Q: A tryptophan sits in a loop at this binding site, along with several tyrosines. The target is Transposase orfB from Roseobacteraceae, possibly just one domain, and the binder is an antibody Fv.

Target: MSVGRLEEERLVAGMIELTRQYGRYGYRRTAALLRDAGWQVNDKRVERLWRREGLKVPMNDQRRGGSG

Starting design: VH: QVQLVQSGAEVKKPGASVKVSCKASGYTSDFLEMHWVRQAPGQGLEWMGTINLDFGKTNYAQKFQGRVSMTRDTSTSTVYMELSSLRYEDTAVYYCARLALFLKSGNGPGLAKALDYWGQGTLVTVSS VL: QSVLTQPASVSGSPGQSITISCTGTSSDVGGYNYVSWYQQHPGKAPKLMIYEASNRPSGVSSRFSGSKSGNTASLTISGLQAEDEADYYCFSLDSNNIAVFGGGTKLTVL

Predicted structure:
């Protein structure tokens, strides 16, 4: 198992945990919080993983939606 | 580097209110939650509550419910804590502290929470 | 129990190791709450020393370590130094960011 795959699994776990605790945030705010926690990750990577994992955009869409 | 700068010391009479400010500077001030903690002279730390900076949602310790109000002004990166109906036992140093997210070590789920940056403290003295 | 239980004081000699306990319940320390430790020197704001029971933030000496077993978290300071003389607080935070501090422990270095 490559180091990159393990790192990505931890990143995805962090994304899911943030979504569960803070359900009003989208992928851009989630990416910012992950960077504050120490991840070297950009919005595009988080958006891609967000879509892959099926995480929903909140019903009150205050963020500009993005699709890649 | 994040700095949290609080307003200066205050002297209040019993029954009055006090409003302490906490301003984030030196960083984008893009942080998740601000907590308030007080410490009476010679005593331990006492958690008062928290405010979410994106949506303004608050959670207060039951002891302060009804007397404390936490607000934020996103345009100035400032959070406020107001304590009303002051009593002599409210004499304390009041701290703001930022909730930070951290990577967990090892394989578990990726995030932990703790208070990483603290303001310098604001002494509030309640005296007649 | 809304307050976490810590000893009021502990002491040690330079070079020794000491451990400070923090006992809660199965719903906080023994459960899923985030447990952290803070050091406070007189007249100063608290400083984060340990997060998630056993992790050190950047810049904290490796002499500080933490652990958790059952309903008790522990902070251990090895190679005790004079500057370690301070008050130490454990802290428990739930997923809704509702929190409580322990009563605090005064560490004296003799």
């Amino acid at each position: 198992m490559s180091v990159g795959r393990l790192e990505e699994e931890r990143l995805v776990a962090g994304m899911i945990e943030l979504t569960r605790q803070y359900g009003r945030y989208g992928y851009r705010r989630t990416a910012a919080l992950l960077r504050d926690a120490g991840w070297q990750v950009n919005d595009k990577r988080v958006e891609r993983l967000w879509r892959r994992e099926g995480l929903k955009v909140p019903m009150n869409d205050q963020r500009r939606g993005g699709s890649g | 580097q994040v700095q949290l700068v609080q307003s200066g010391a205050e002297v209040k009479k019993p029954g009055a209110s006090v409003k302490v400010s906490c301003k984030a500077s030196g960083y984008t001030s893009d942080f998740l939650e601000m907590h308030w903690v007080r410490q009476a002279p010679g005593q331990g730390l006492e958690w008062m509550g928290t405010i979410n900076l994106d949506f303004g949602k608050t959670n207060y310790a039951q002891k302060f419910q009804g007397r404390v109000s936490m607000t934020r002004d996103t345009s100035t990166s400032t959070v406020y804590m107001e304590l009303s109906s002051l009593r002599y036992e409210d004499t304390a140093v009041y701290y703001c502290a930022r909730l930070a997210l951290f990577l967990k070590s090892g394989n578990g789920p990726g995030l932990a929470k703790a208070l990483d940056y603290w303001g310098q403290g604001t002494l509030v003295t309640v005296s007649s | 129990q809304s307050v976490l239980t810590q000893p009021a004081s502990v002491s040690g000699s330079p070079g020794q190791s000491i451990t400070i306990s923090c006992t809660g319940t199965s719903s906080d320390v023994g459960g899923y709450n985030y447990v952290s430790w803070y050091q406070q020197h007189p007249g100063k704001a608290p400083k984060l020393m340990i997060y998630e029971a056993s992790n050190r933030p950047s810049g904290v000496s490796s002499r500080f370590s933490g652990s958790k077993s059952g309903n008790t978290a522990s902070l251990t300071i090895s190679g005790l130094q004079a500057e370690d003389e301070a008050d130490y607080y454990c802290f428990s935070l739930d997923s809704n960011n509702i929190a409580v501090f322990g009563g605090g422990t005064k560490l004296t270095v003799l």

How do they meet?

A: All structures and binding verdicts here come from computation, not experiment. Numbering is sequential along each chain, and binder residues are marked VH or VL. CDR-H3 lies along the target's helices and reaches that tryptophan, Trp39. CDR-H1 and CDR-H2 gather around target Tyr25 and Arg29, while VL meets target Glu17, Gln21 and Tyr22.

Q: What comes of VH Ala100 to Lys with VH Asn107 to Pro?

A: This mutant is predicted to bind better and becomes the working design. Neither original CDR-H3 residue has a steady target contact. Lys100 is long enough to hydrogen-bond to the backbone of target Asp36, while Pro107 only grazes target Arg10. Proline may stiffen the loop, so either mutation could contribute.

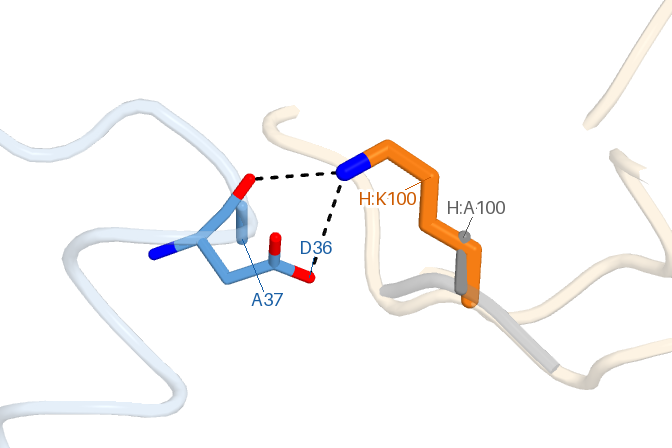
VH Ala100 to Lys beside target Asp36 and Ala37, with the old side chain gray, the new one orange and target residues blue. Here and below, any dashes link polar atoms that lie close in one sampled model; the text goes by what most predictions agree on, which may be fewer bonds.

Q: And VL Asn97 to Ser?

A: The predicted effect is neutral, so the working design stays. The shorter CDR-L3 side chain loses its hydrogen bond to target Tyr22, but VH Glu33 forms one, which may compensate.

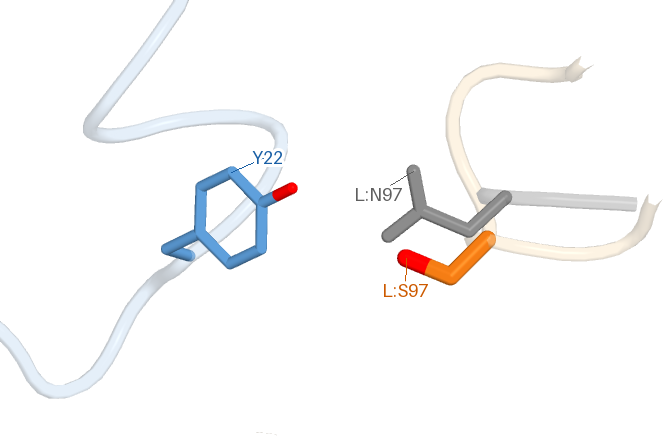
VL Asn97 to Ser beside target Tyr22.

Q: How about VH Leu32 to Ile with VH Phe55 to Tyr?

A: Predicted binding is about the same, and neither is kept. In CDR-H1, Ile32 retains leucine's packing against target Tyr22 and Leu33 but loses Tyr25. In CDR-H2, Tyr55 rests against target Arg24 and Tyr25 just as phenylalanine does.

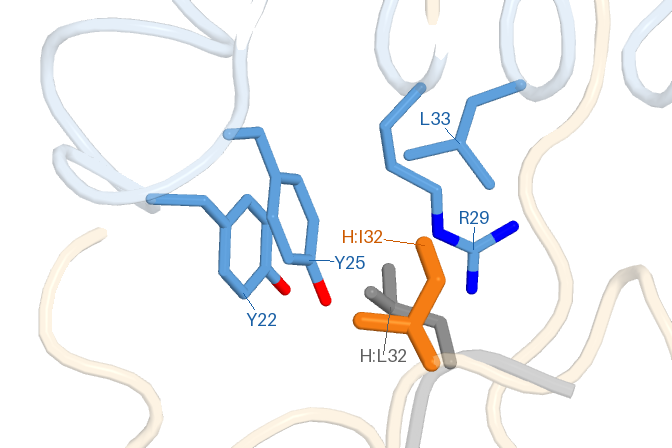
VH Leu32 to Ile among target Tyr22, Tyr25, Arg29 and Leu33.

Q: What about VH Lys100 to Arg with VH Gly106 to Ser?

A: The prediction is essentially unchanged, and the pair is set aside. Arginine, also long and positive, makes the same bond to the backbone of target Asp36. Ser106 gives up glycine's backbone hydrogen bond to target Arg10, with no evident net cost.

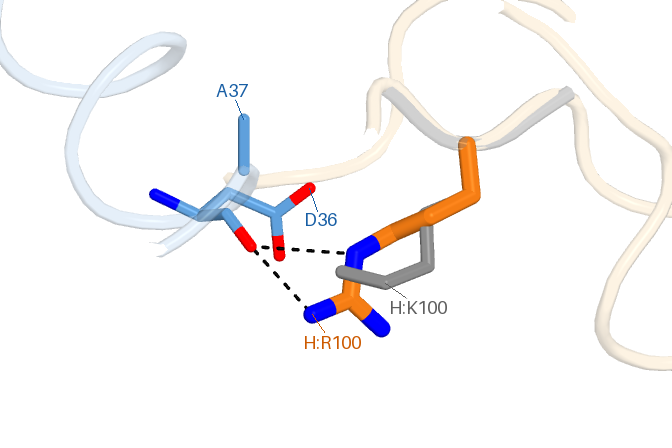
VH Lys100 to Arg near target Asp36 and Ala37.

Q: What happens with VH Leu101 to Tyr, Gly108 to Gln and Leu111 to His?

A: The mutant is predicted to bind far worse and is dropped. In the working design, Leu101 lies against target Leu18 and Leu33, Leu111 covers target Gly14, Leu18 and Leu34, and Gly108 skims target Arg10. The mutant has no reliable modelled pose, so its contacts are unknown. Polar groups may suit this greasy patch poorly, or the loop may need its glycine.

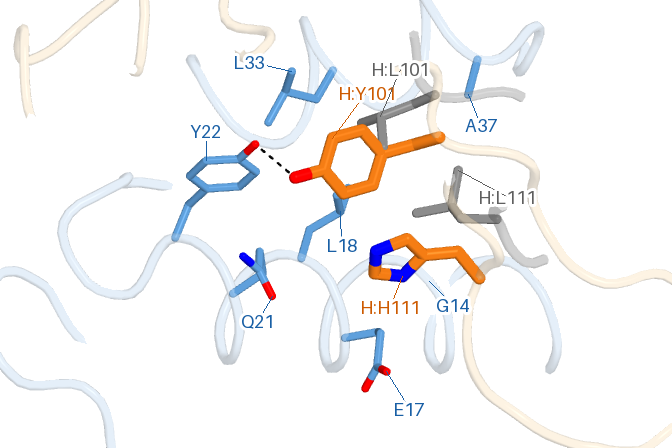
VH Leu111 to His and Leu101 to Tyr, with target residues including Gly14, Leu18 and Leu33.

Q: And VH Leu103 to Lys alone?

A: The predicted effect is positive, and Lys103 joins the working design. Like leucine, it lies against target Trp39 and makes a backbone-to-backbone hydrogen bond with target Ala37. It adds packing on target Gly38 and a salt bridge to target Glu7. Lysine's hydrocarbon stem apparently does leucine's job while its tip finds an opposite charge.

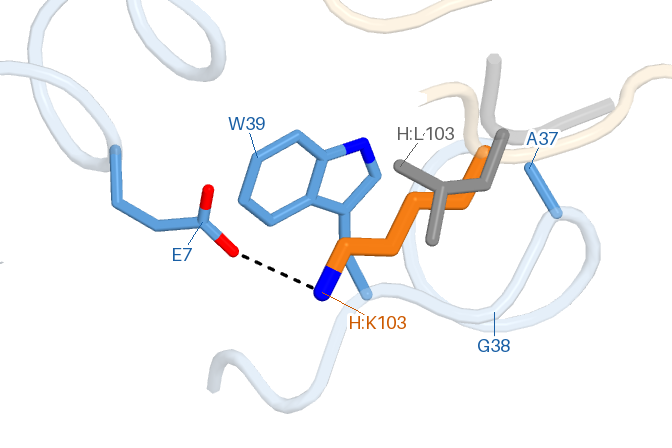
VH Leu103 to Lys with target Glu7, Ala37, Gly38 and Trp39.

Q: What do VH Phe55 to Tyr, Lys57 to Glu and Lys104 to Ser do together?

A: They are predicted to bind better, and all are carried forward. Lys57 has no steady target contact, whereas Glu57 forms a salt bridge with target Arg24. Tyr55 keeps its packing and now hydrogen-bonds to that arginine's backbone. Ser104 preserves the backbone bond to target Arg10. Removing positive charge near arginines plausibly helps, though no mutation is isolated.

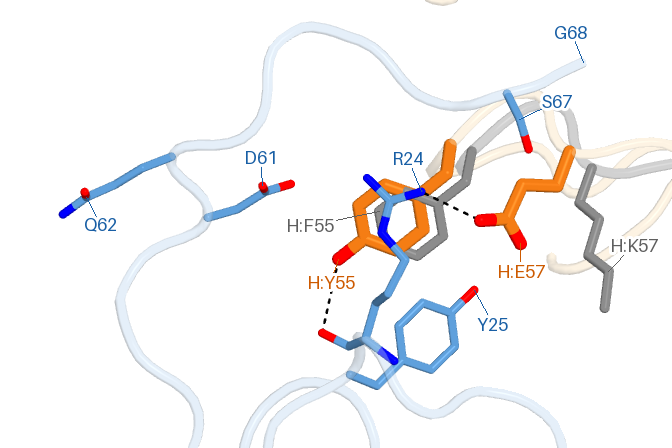
VH Phe55 to Tyr and Lys57 to Glu near target Arg24 and Tyr25.

Q: How does VH Ser105 to Thr with VH Pro109 to Lys fare?

A: Predicted binding improves, making this the working design. Position 105 only brushes target Arg10 either way. Pro109 just grazes target Ala13, while Lys109 makes a backbone hydrogen bond to Arg10, perhaps because the loop is freer without proline. The gain comes despite VL Ser95 and Asn96 losing hydrogen bonds to target Arg20.

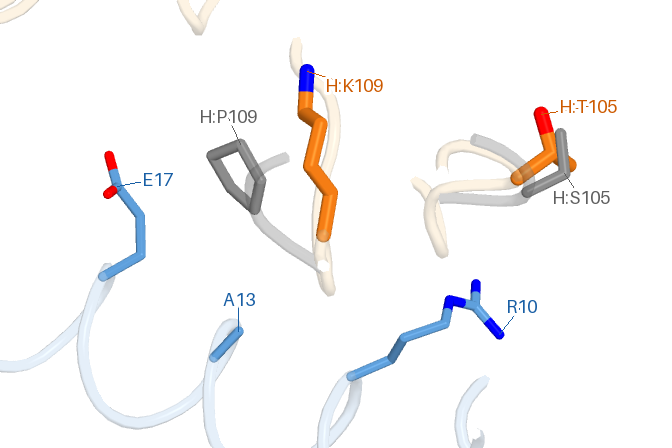
VH Pro109 to Lys and Ser105 to Thr near target Arg10, Ala13 and Glu17.

Q: What does VH Phe102 to Trp do?

A: It makes no real predicted difference, so phenylalanine stays. Either ring has only glancing contact with target Ala37, and the extra bulk finds nothing new to cover.

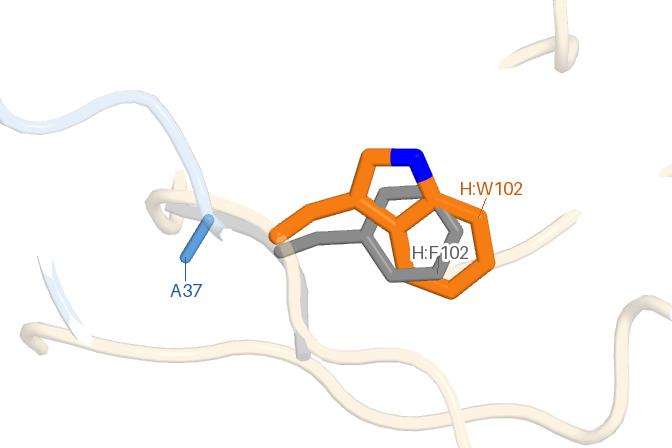
VH Phe102 to Trp beside target Ala37.

Q: And VH Glu33 to Tyr?

A: That mutant is predicted to bind worse and is discarded. Glu33 both leans on target Tyr22 and hydrogen-bonds to it, while Tyr33 keeps only the packing. A carboxylate is a good acceptor for a tyrosine hydroxyl, and losing it probably explains the drop.

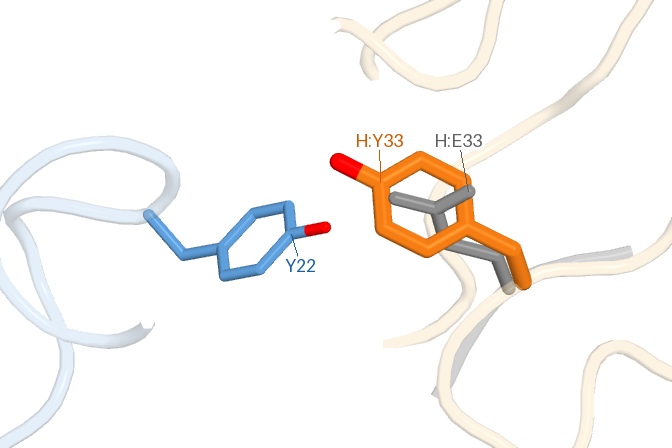
VH Glu33 to Tyr beside target Tyr22.

Q: What follows from VH Asp54 to Trp with VH Ser104 to Gly?

A: The predicted effect is negative, and neither is kept. Asp54 hydrogen-bonds to target Tyr25, packs against it and forms a salt bridge with target Arg29. Trp54 trades these for packing on target Tyr22, Arg29 and Leu33, and VH Leu32 and Asn52 also lose hold of Tyr25. Gly104 retains the backbone bond to target Arg10, so the disrupted polar network is the likelier cause.

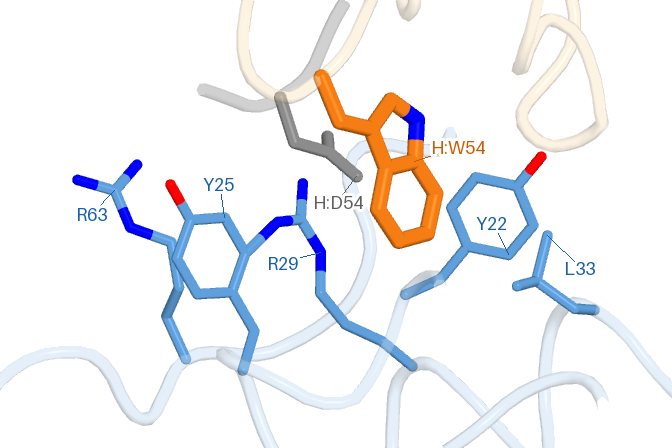
VH Asp54 to Trp among target Tyr22, Tyr25, Arg29 and Leu33.

Q: What about VH Leu32 to Arg, Tyr55 to Trp and Ser104 to Ala?

A: This combination is predicted to bind worse, so the working design stands. Leu32 nestles among target Tyr22, Tyr25 and Leu33, whereas Arg32 merely brushes the like-charged target Arg29. Trp55 keeps the packing but loses the bond to target Arg24's backbone, and Ala104 still bonds to target Arg10. Lost hydrophobic contact at 32 is a plausible cause, but is not tested alone.

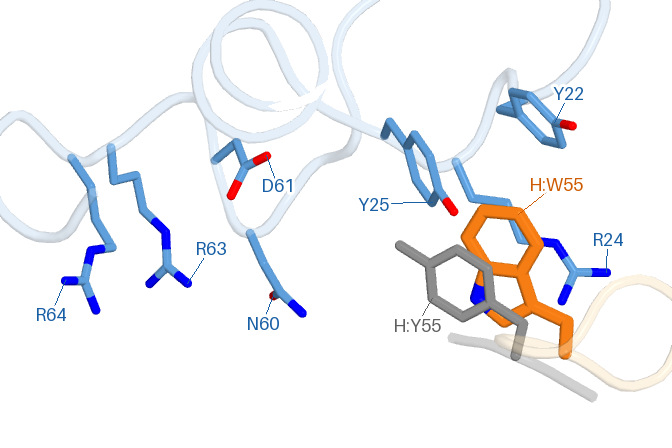
VH Tyr55 to Trp near target Tyr22, Arg24 and Tyr25.

Q: And VH Tyr55 to Phe with VH Glu57 to Asp?

A: Predicted binding holds level, and the pair is not adopted. Phe55 loses the hydrogen bond but still rests on target Arg24 and Tyr25, and Asp57 keeps the salt bridge to Arg24. This suggests that the ring and the negative charge matter more than the hydroxyl.

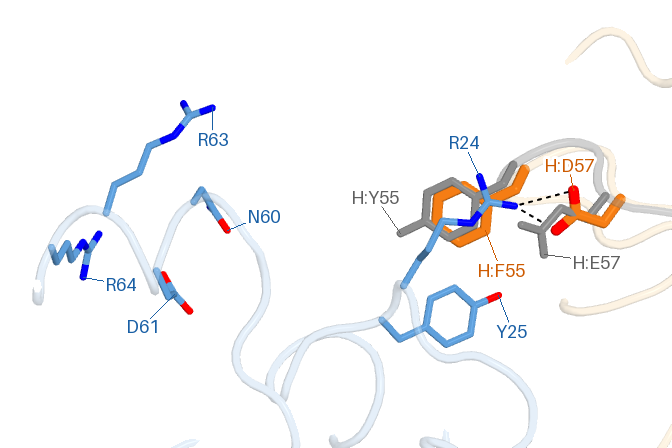
VH Tyr55 to Phe and Glu57 to Asp near target Arg24 and Tyr25.

Q: How does VH Leu101 to Trp with VH Thr105 to Ser turn out?

A: The predicted effect is neutral, leaving the working design as it is. Leu101 contacts target Leu33, while Trp101 instead spreads over target Glu17, Leu18, Gln21 and Tyr22, hydrogen-bonding to the last. VH Glu33 and Asn52 lose their bonds to target Tyr22 and Tyr25 respectively, perhaps cancelling any gain. Position 105 still just skims target Arg10. Bulk at 101 is evidently tolerable, so size there is unlikely to explain the earlier Tyr101 mutant.

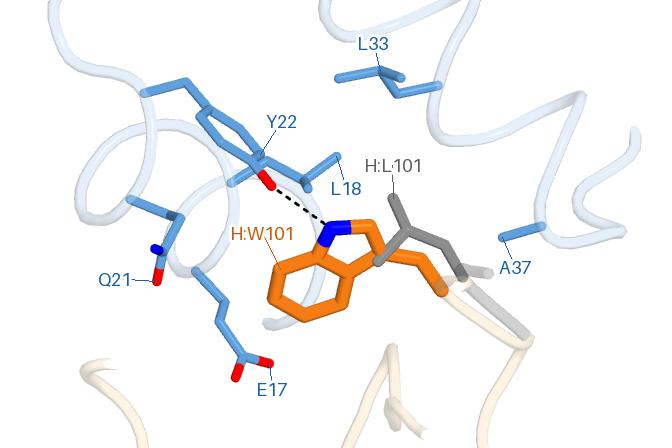
VH Leu101 to Trp with target Glu17, Leu18, Gln21, Tyr22 and Leu33.

Q: What about VH Gly56 to Val with VH Gly110 to Ser?

A: The mutant is predicted to bind worse and is rejected. Position 56 has no steady target contact either way. Ser110 keeps glycine's backbone bond to target Trp39, adds packing there and bonds to the backbone of target Gly14, though VH Gly106 loses its bond to target Arg10. The contacts do not clearly explain the drop; either loop may need a backbone shape that glycine adopts easily.

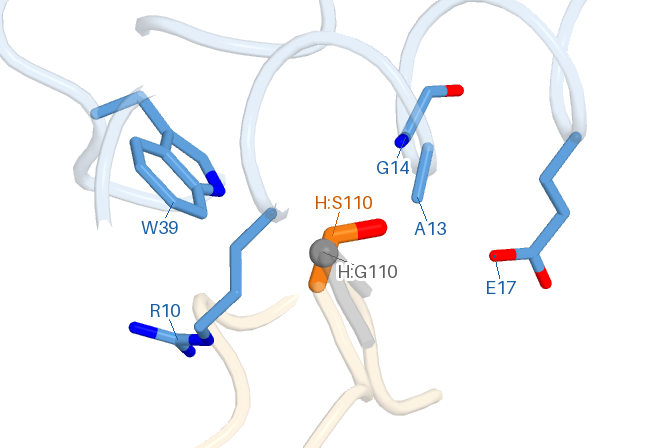
VH Gly110 to Ser near target Arg10, Gly14 and Trp39.

Q: Which design is best overall?

A: The working design, which has a confidently modelled interface and is predicted to bind far better than the start. Its new residues, all in VH, are Tyr55, Glu57, Lys100, Lys103, Ser104, Thr105, Pro107 and Lys109.

Final design: VH: QVQLVQSGAEVKKPGASVKVSCKASGYTSDFLEMHWVRQAPGQGLEWMGTINLDYGETNYAQKFQGRVSMTRDTSTSTVYMELSSLRYEDTAVYYCARLKLFKSTGPGKGLAKALDYWGQGTLVTVSS VL: QSVLTQPASVSGSPGQSITISCTGTSSDVGGYNYVSWYQQHPGKAPKLMIYEASNRPSGVSSRFSGSKSGNTASLTISGLQAEDEADYYCFSLDSNNIAVFGGGTKLTVL

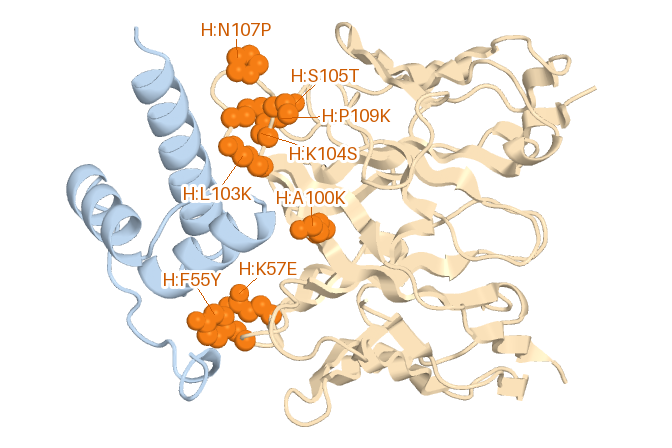
The final complex, with the target pale blue, the binder pale orange and side chains that differ from the start as orange spheres.

Q: What does this target want from a binder?

A: Around the target's tyrosines, the predictions favor acids: VH Glu33 for Tyr22, VH Asp54 for Tyr25 and Arg29, and Glu or Asp at VH 57 for Arg24. Beside them belong an aliphatic residue at VH 32 and Phe or Tyr at VH 55.

In CDR-H3, they favor Lys or Arg at 100 for target Asp36's backbone, and Lys at 103 to cross target Trp39 and reach Glu7. Hydrophobic residues at 101 and 111 cover the target's leucines, while target Arg10 is held through the loop's backbone.

They disfavor replacing the acids at VH 33 or 54 with aromatics. From combined mutations only, they also caution against charge at VH 32, polar groups on the leucine patch, and replacing the glycines at VH 56, 108 and 110.